# Designing a minibinder against Cryptosporidium sulfhydryl oxidase

The target is sulfhydryl oxidase from Cryptosporidium.

Target sequence: MFLNYIKQFFKKISFCENQIKSQDFDFCQETNYPNNACSAQWMLLYCTISSLDEVPSKEALESIRIFISNLPDTCINTTIGDCYTEKVKNSYELLQKFTTRKEFLVWLCLVENQCRENIGLNLKSCRYSQLINRWK

Starting binder sequence: DEDEELFREIARRIARLYVTGTIDDEEEYKKIARLLRRAMRVRPPKAYFILEALLQFASANASDKFLNAVVKILELIADP

All structures and effects on binding described here are computed predictions, and none has been measured.

## Round 1: A53→F/N61→D

With A53→F/N61→D, computed binding goes down sharply from the baseline, the best design so far, which for now is the starting binder. Binder A53, in helix 3, lies against target A40 and Q41, while N61 only grazes target N70. The variant cannot be placed reliably. A phenyl ring may be too big for the alanine's space, though the added charge could also contribute.

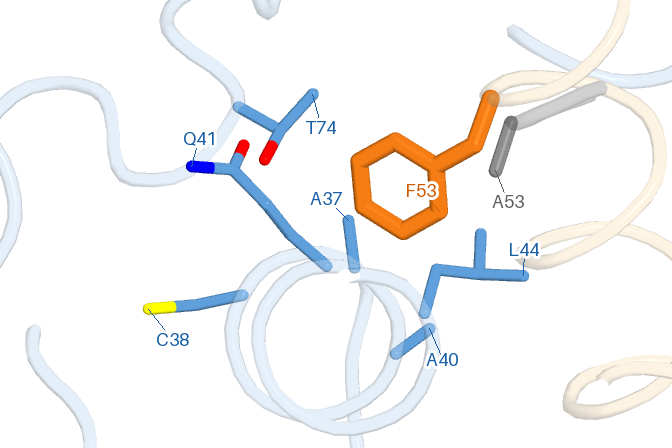
A53→F near target A40, Q41 and L44, with the old side chain gray, the new one orange and target residues blue. Dashes in these pictures mark polar contacts in a single prediction; the description keeps to bonds found in a majority of the models.

## Round 2: Y18→F/R41→K/F49→H/F57→Q

These four replacements are predicted to impair binding, and leave the binder's position uncertain. In the baseline, Y18 in helix 1 touches target T48 and F67 and hydrogen-bonds to the backbone of target S63. Phenylalanine lacks the hydroxyl for such a bond. Binder F49, against target P34–N36, and F57, against target F67, both become more polar, while R41 has no lasting contact to lose.

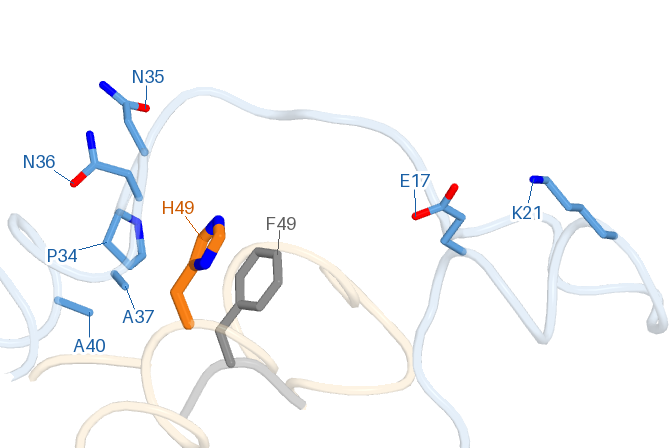
F49→H beside target P34, N35, N36 and A37.

## Round 3: K46→R/A53→E/L54→H/A78→F

Under these replacements the modelled interface deteriorates badly, and no dependable complex emerges. Baseline K46 hydrogen-bonds to target N35, L54 skims target Q41 and L44, and A78 makes no stable contact. Glutamate at binder position 53 brings both bulk and charge to a close contact, a plausible but unisolated cause.

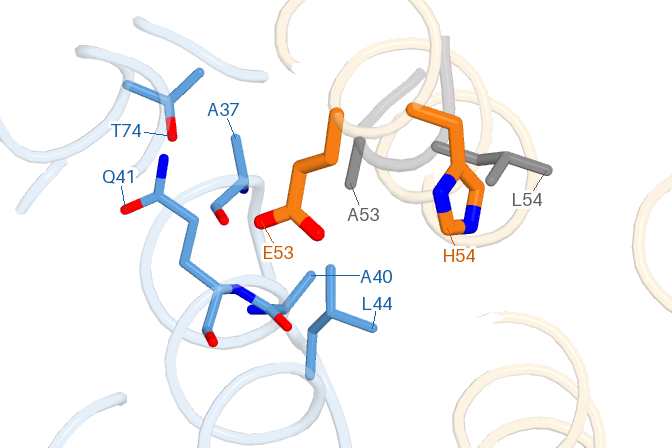
A53→E/L54→H with target A40, Q41 and L44.

## Round 4: F7→Y/Y18→V/P45→N/F57→V

This combination ranks worse and has no trustworthy binding geometry. Valine is probably too short to stand in for binder Y18 or F57, both of which reach target F67. Binder F7, resting on target P34, gains a hydroxyl, and P45 has no regular partner on the target.

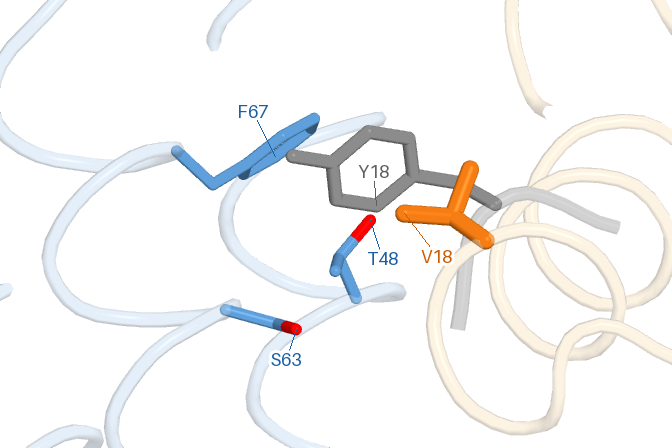
Y18→V with target T48, S63 and F67.

## Round 5: A53→V/F57→L

A53→V/F57→L is computed to be strongly unfavorable, with the binder's placement unresolved. Both positions stay hydrophobic, which points to shape. Valine branches right beside the backbone and may crowd target A40 and Q41, while leucine offers target F67 no aromatic face.

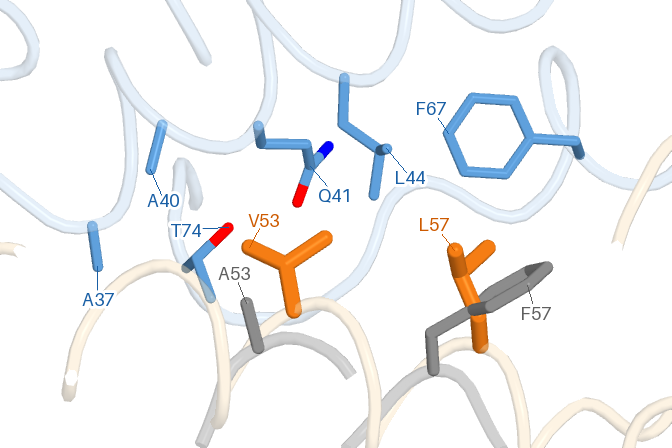
A53→V/F57→L with target A40, Q41, L44 and F67.

## Round 6: L51→Y/A53→P

After L51→Y/A53→P, computed binding goes down and the docking is unreliable. Binder L51 meets target F10 in the baseline, and tyrosine is larger and more polar. Proline cannot donate a backbone hydrogen bond and may distort helix 3 just where A53's backbone bonds to target Q41.

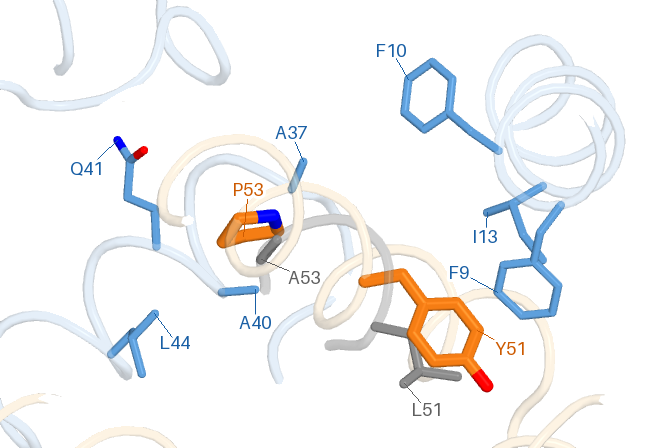
L51→Y/A53→P near target F10, A40 and Q41.

## Round 7: F7→H/R12→Q

This pair is predicted to impair binding, again without a well-defined complex. Baseline R12 lies along K136, at the target's C-terminus, and hydrogen-bonds to its backbone. Glutamine is shorter and uncharged, so it may not hold that tail. Histidine at binder position 7 gives target P34 a less hydrophobic ring.

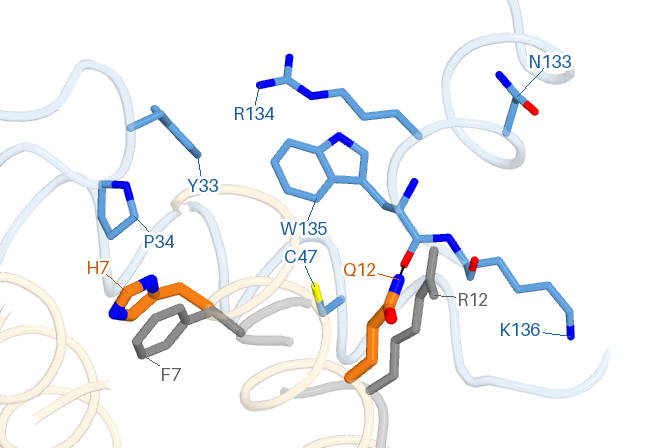
F7→H/R12→Q with target Y33, P34 and R134–K136.

## Round 8: E4→L/L51→Y

E4→L/L51→Y ranks worse and yields no credible placement, so the starting binder remains the baseline. Binder E4 lies against target Y33, and leucine removes its charge. L51→Y has now appeared in two losing variants, which casts suspicion on tyrosine beside target F10 without isolating it.

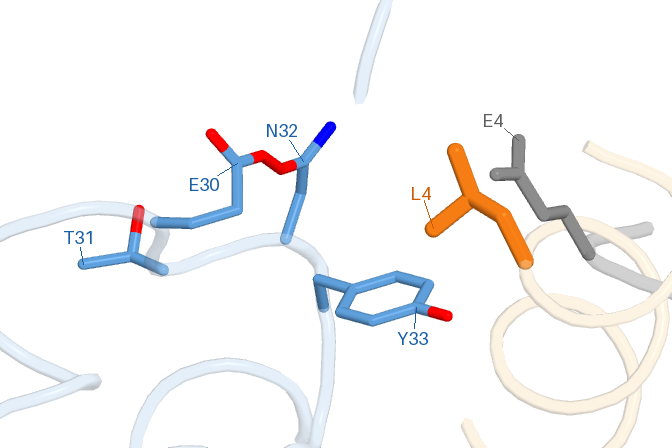
E4→L beside target E30, N32 and Y33.

## Round 9: R16→E/F49→N

With R16→E/F49→N, computed binding is essentially unchanged, and neither replacement is kept. Binder position 16 only brushes target S51 with either charge. N49 hydrogen-bonds to the backbone of target P34 and N35, which a phenyl ring cannot do, and touches target N36 and A37. However, binder K46 loses its bond to target N35 and L51 leaves target F10, so gains and losses may cancel.

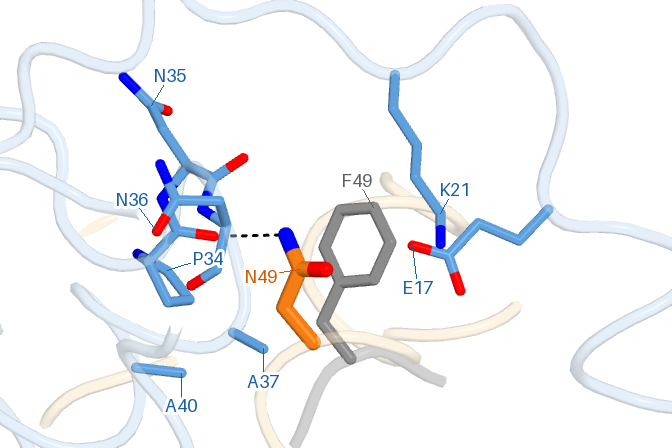
F49→N along target P34–A37.

## Round 10: F49→N/I50→L

With F49→N/I50→L, the modelled interface improves, and both replacements enter the baseline. N49 makes the same backbone hydrogen bonds as in round 9, its amide suiting the target loop's exposed peptide groups. Binder I50 touched target P34, whereas L50 reaches the hydrophobic M43 and L44 on the target helix. Binder L51 again loses target F10.

The comparison with round 9 suggests that leucine supplies the gain, but that variant also carried R16→E, so the credit is uncertain.

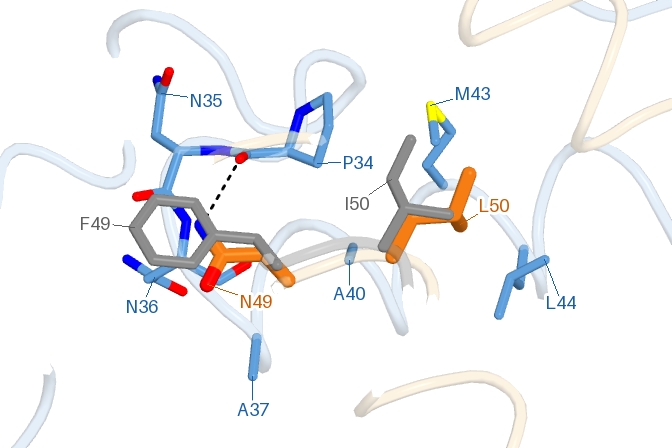
F49→N/I50→L with target P34, N35, M43 and L44.

## Round 11: A53→N/L54→Y

A53→N/L54→Y ranks far worse than the updated baseline, and the binder has no reliable position. Binder A53 still sits against target A40 and Q41, with L54 just reaching target L44. Both side chains grow and become more polar, which may keep helix 3 from settling onto the target.

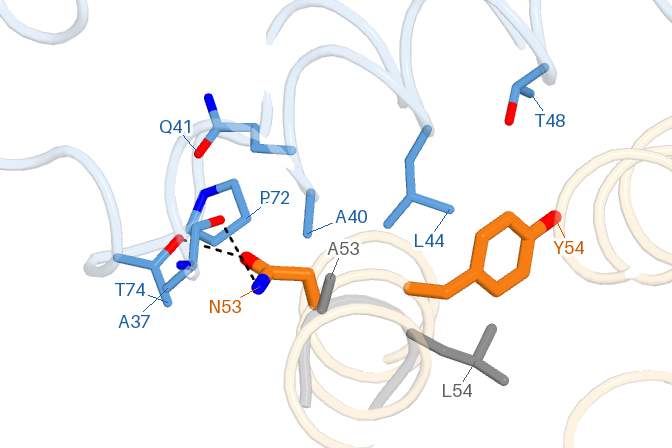
A53→N/L54→Y with target A40, Q41 and L44.

## Round 12: A11→V/R12→H/L55→V/F57→M

This set is computed to be unfavorable. Binder V11 adds target L44 to its M43 and C47 contacts, V55 touches target I6 as well as F10, and M57 still meets target F67. But H12, though still beside target K136, loses arginine's hydrogen bonds to the backbone of target R134–K136. The binder shifts, parting its F7 from target M43 and its R8 from target W135. The new hydrophobic contacts apparently do not repay these losses.

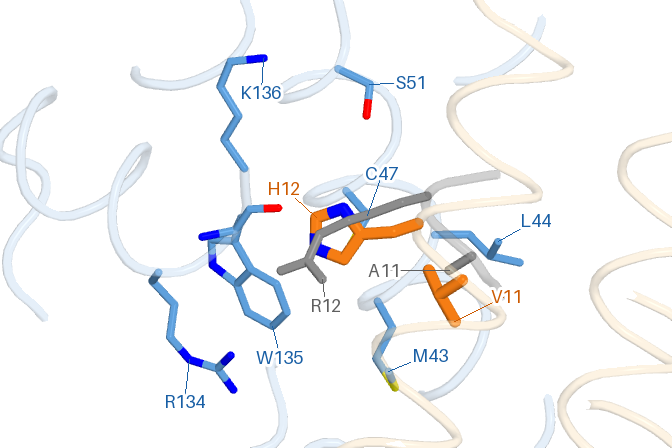
A11→V/R12→H with target M43, L44, C47 and R134–K136.

## Round 13: R12→Y/E52→K

With R12→Y/E52→K, computed binding goes down. Binder Y12 lies against target S51 and K136 but gives up the backbone bonds to the tail. Binder K52 removes a like-charge encounter with target E17, yet loses target A37 and hardly reaches T74. New hydrogen bonds from binder R8 and R16, to the backbone of target K136 and S51 respectively, do not appear to compensate. Arginine's long, multi-donor side chain seems hard to replace at position 12.

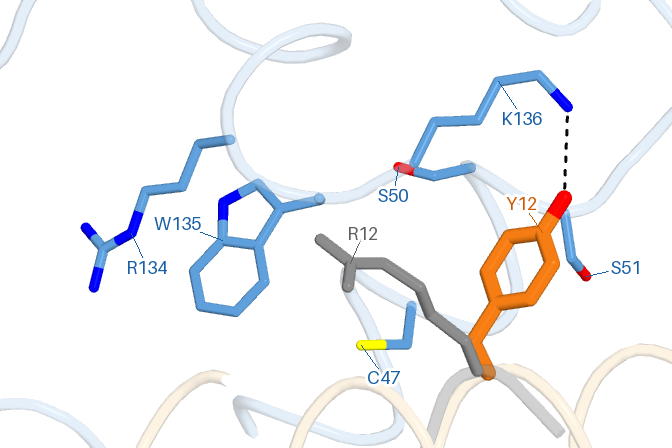
R12→Y with target S51 and R134–K136.

## Round 14: F7→Y/A11→E/A15→L/L55→M

These replacements are predicted to impair binding severely, and no convincing complex forms. Binder A11 faces target M43 and C47, and A15 faces target C47 and T48. Glutamate may bury a charge here, and leucine may push the helices apart. The changes at binder F7, against target P34 and M43, and L55, against target F10, could also contribute.

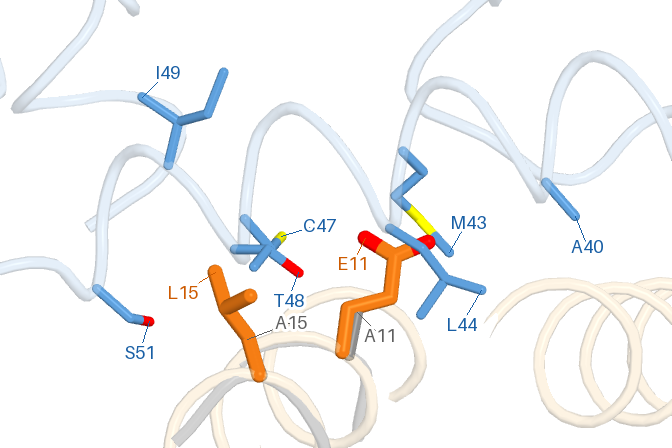
A11→E/A15→L near target M43, C47 and T48, with the variant laid onto the earlier design's pose.

## Round 15: A15→G/Q56→G

With A15→G/Q56→G, the modelled interface improves greatly, and both glycines join the baseline. Each makes less contact itself. Binder G15 only skims target T48 and S51, while G56 gives up glutamine's hydrogen bond to the backbone of target T74 and just grazes P72.

The gains are elsewhere: binder R12 forms a backbone hydrogen bond with target S51, and binder F57 reaches target Q41 and L44. Glycine usually costs helix stability, but removing these side chains probably lets the binder sit closer. The two contributions cannot be separated.

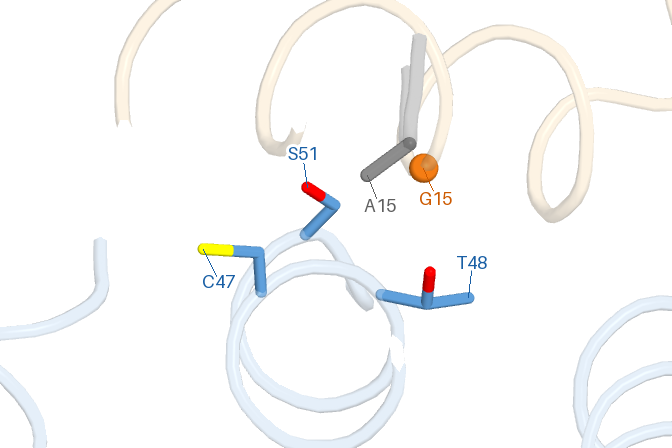
A15→G facing target C47, T48 and S51.

## Round 16: E4→Q/R12→Q/V19→M/A53→V

This variant ranks far worse and binds in a different modelled orientation. Binder position 4 trades target Y33 and a salt bridge with R134 for S51. Position 12 leaves the tail to hydrogen-bond with target S63. Position 19 moves from target T48, S51 and L52 to L71 and P72, and position 53 moves to target M43 and L44. These contacts reflect a relocated binder, perhaps because the arginine anchor is gone and valine fits poorly in the original site.

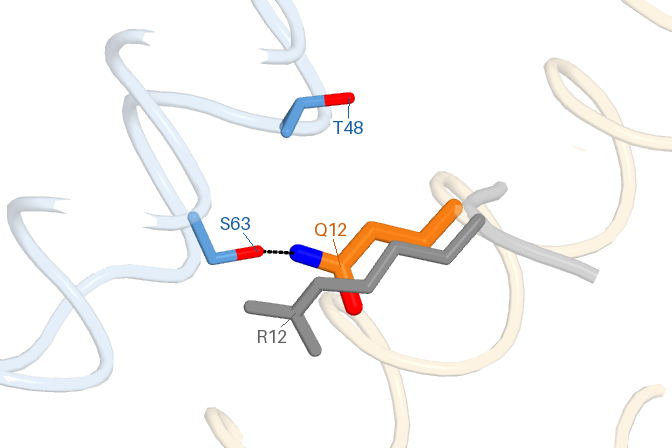
R12→Q with target T48 and S63, the old binder laid onto the new pose.

## Round 17: D1→S/R8→L/K46→A/N61→T

These four replacements are predicted to improve binding, and all are carried forward. Binder R8 hydrogen-bonded to the backbone of target R134 but also sat near its positive charge. L8 gives up the bond, removes the repulsion and lies against target M43 and W135, a plausible source of the gain.

Binder A46 keeps target Y33 and P34, T61 keeps target F67 but loses I66 and a backbone bond, and S1 makes no lasting contact. Binder N49 gains target A37, and binder L74 gains target I6. No replacement is tested alone.

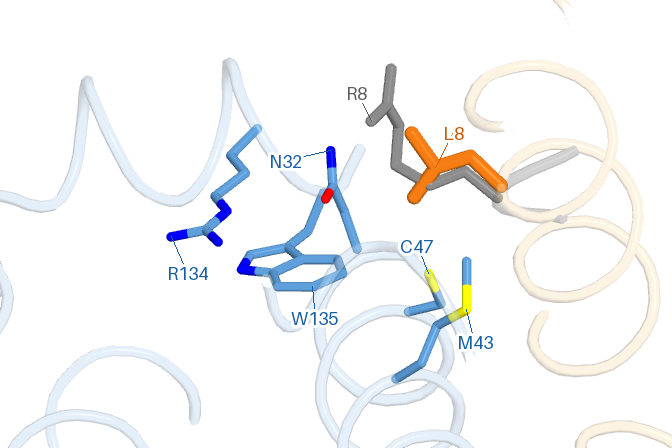
R8→L with target M43, R134 and W135, the old binder laid onto the new pose.

## Round 18: E52→D/A53→V/L54→H/F57→I

With these replacements, computed binding falls steeply, and the baseline stands. The shorter binder D52 loses target A37 and T74, and H54 has no stable contact. V53 still touches target A40 and Q41, but I57 loses target Q41, L44 and L45, meeting only F67, L71 and P72. Binder Y18 also loses its bond to target S63, despite new contacts such as binder R43 with target Y33. Valine may lift helix 3, while isoleucine seems unable to span the ring's patch.

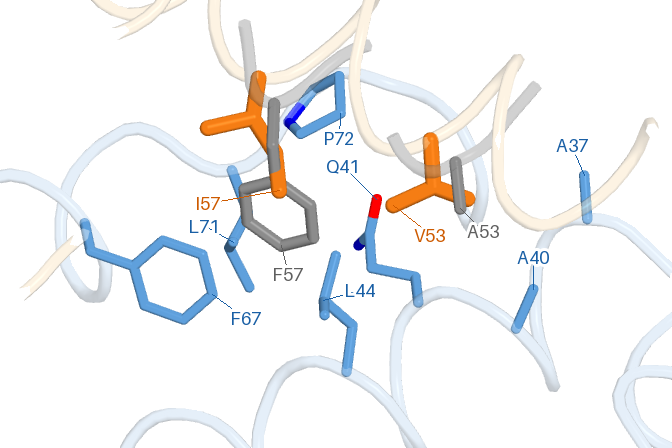
A53→V/F57→I with target A40, Q41, L44, F67 and P72.

## The resulting design

The best design is the one from round 17. It carries D1→S/R8→L/A15→G/K46→A/F49→N/I50→L/Q56→G/N61→T, ranks far better than the start and has a confidently predicted interface.

Final binder sequence: SEDEELFLEIARRIGRLYVTGTIDDEEEYKKIARLLRRAMRVRPPAAYNLLEALLGFASATASDKFLNAVVKILELIADP

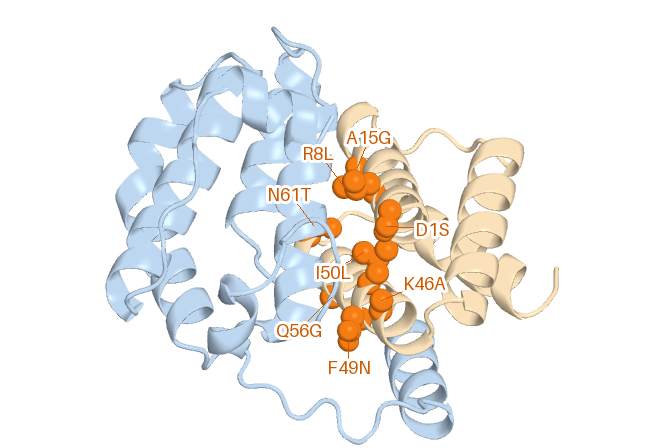
The whole final complex, with the target pale blue, the binder pale orange and side chains that differ from the start as orange spheres.

## What this target wants from a binder

The predictions favor small residues where binder helices 1 and 3 cross target A40–T48: alanine at binder positions 11 and 53 and glycine at 15, together with glycine at 56. Around them, they favor hydrophobic side chains. Binder F7 and L8 cover target M43, I14 and L50 meet target L44, and F57 spans target L44, L45 and F67. At the edge, binder L51 and L55 meet target F10 and I6.

The favored polar groups mostly address the target's backbone. Binder R12 bonds to target R134–K136, Y18 to target S63, and N49 to target P34 and N35.

The predictions argue against replacing binder A53, since every variant that does so ranks worse, usually by a wide margin. They also disfavor giving up R12, Y18 or F57, and adding bulk or charge at positions 11 and 15. Because replacements always come in groups, these preferences are inferences from patterns across rounds.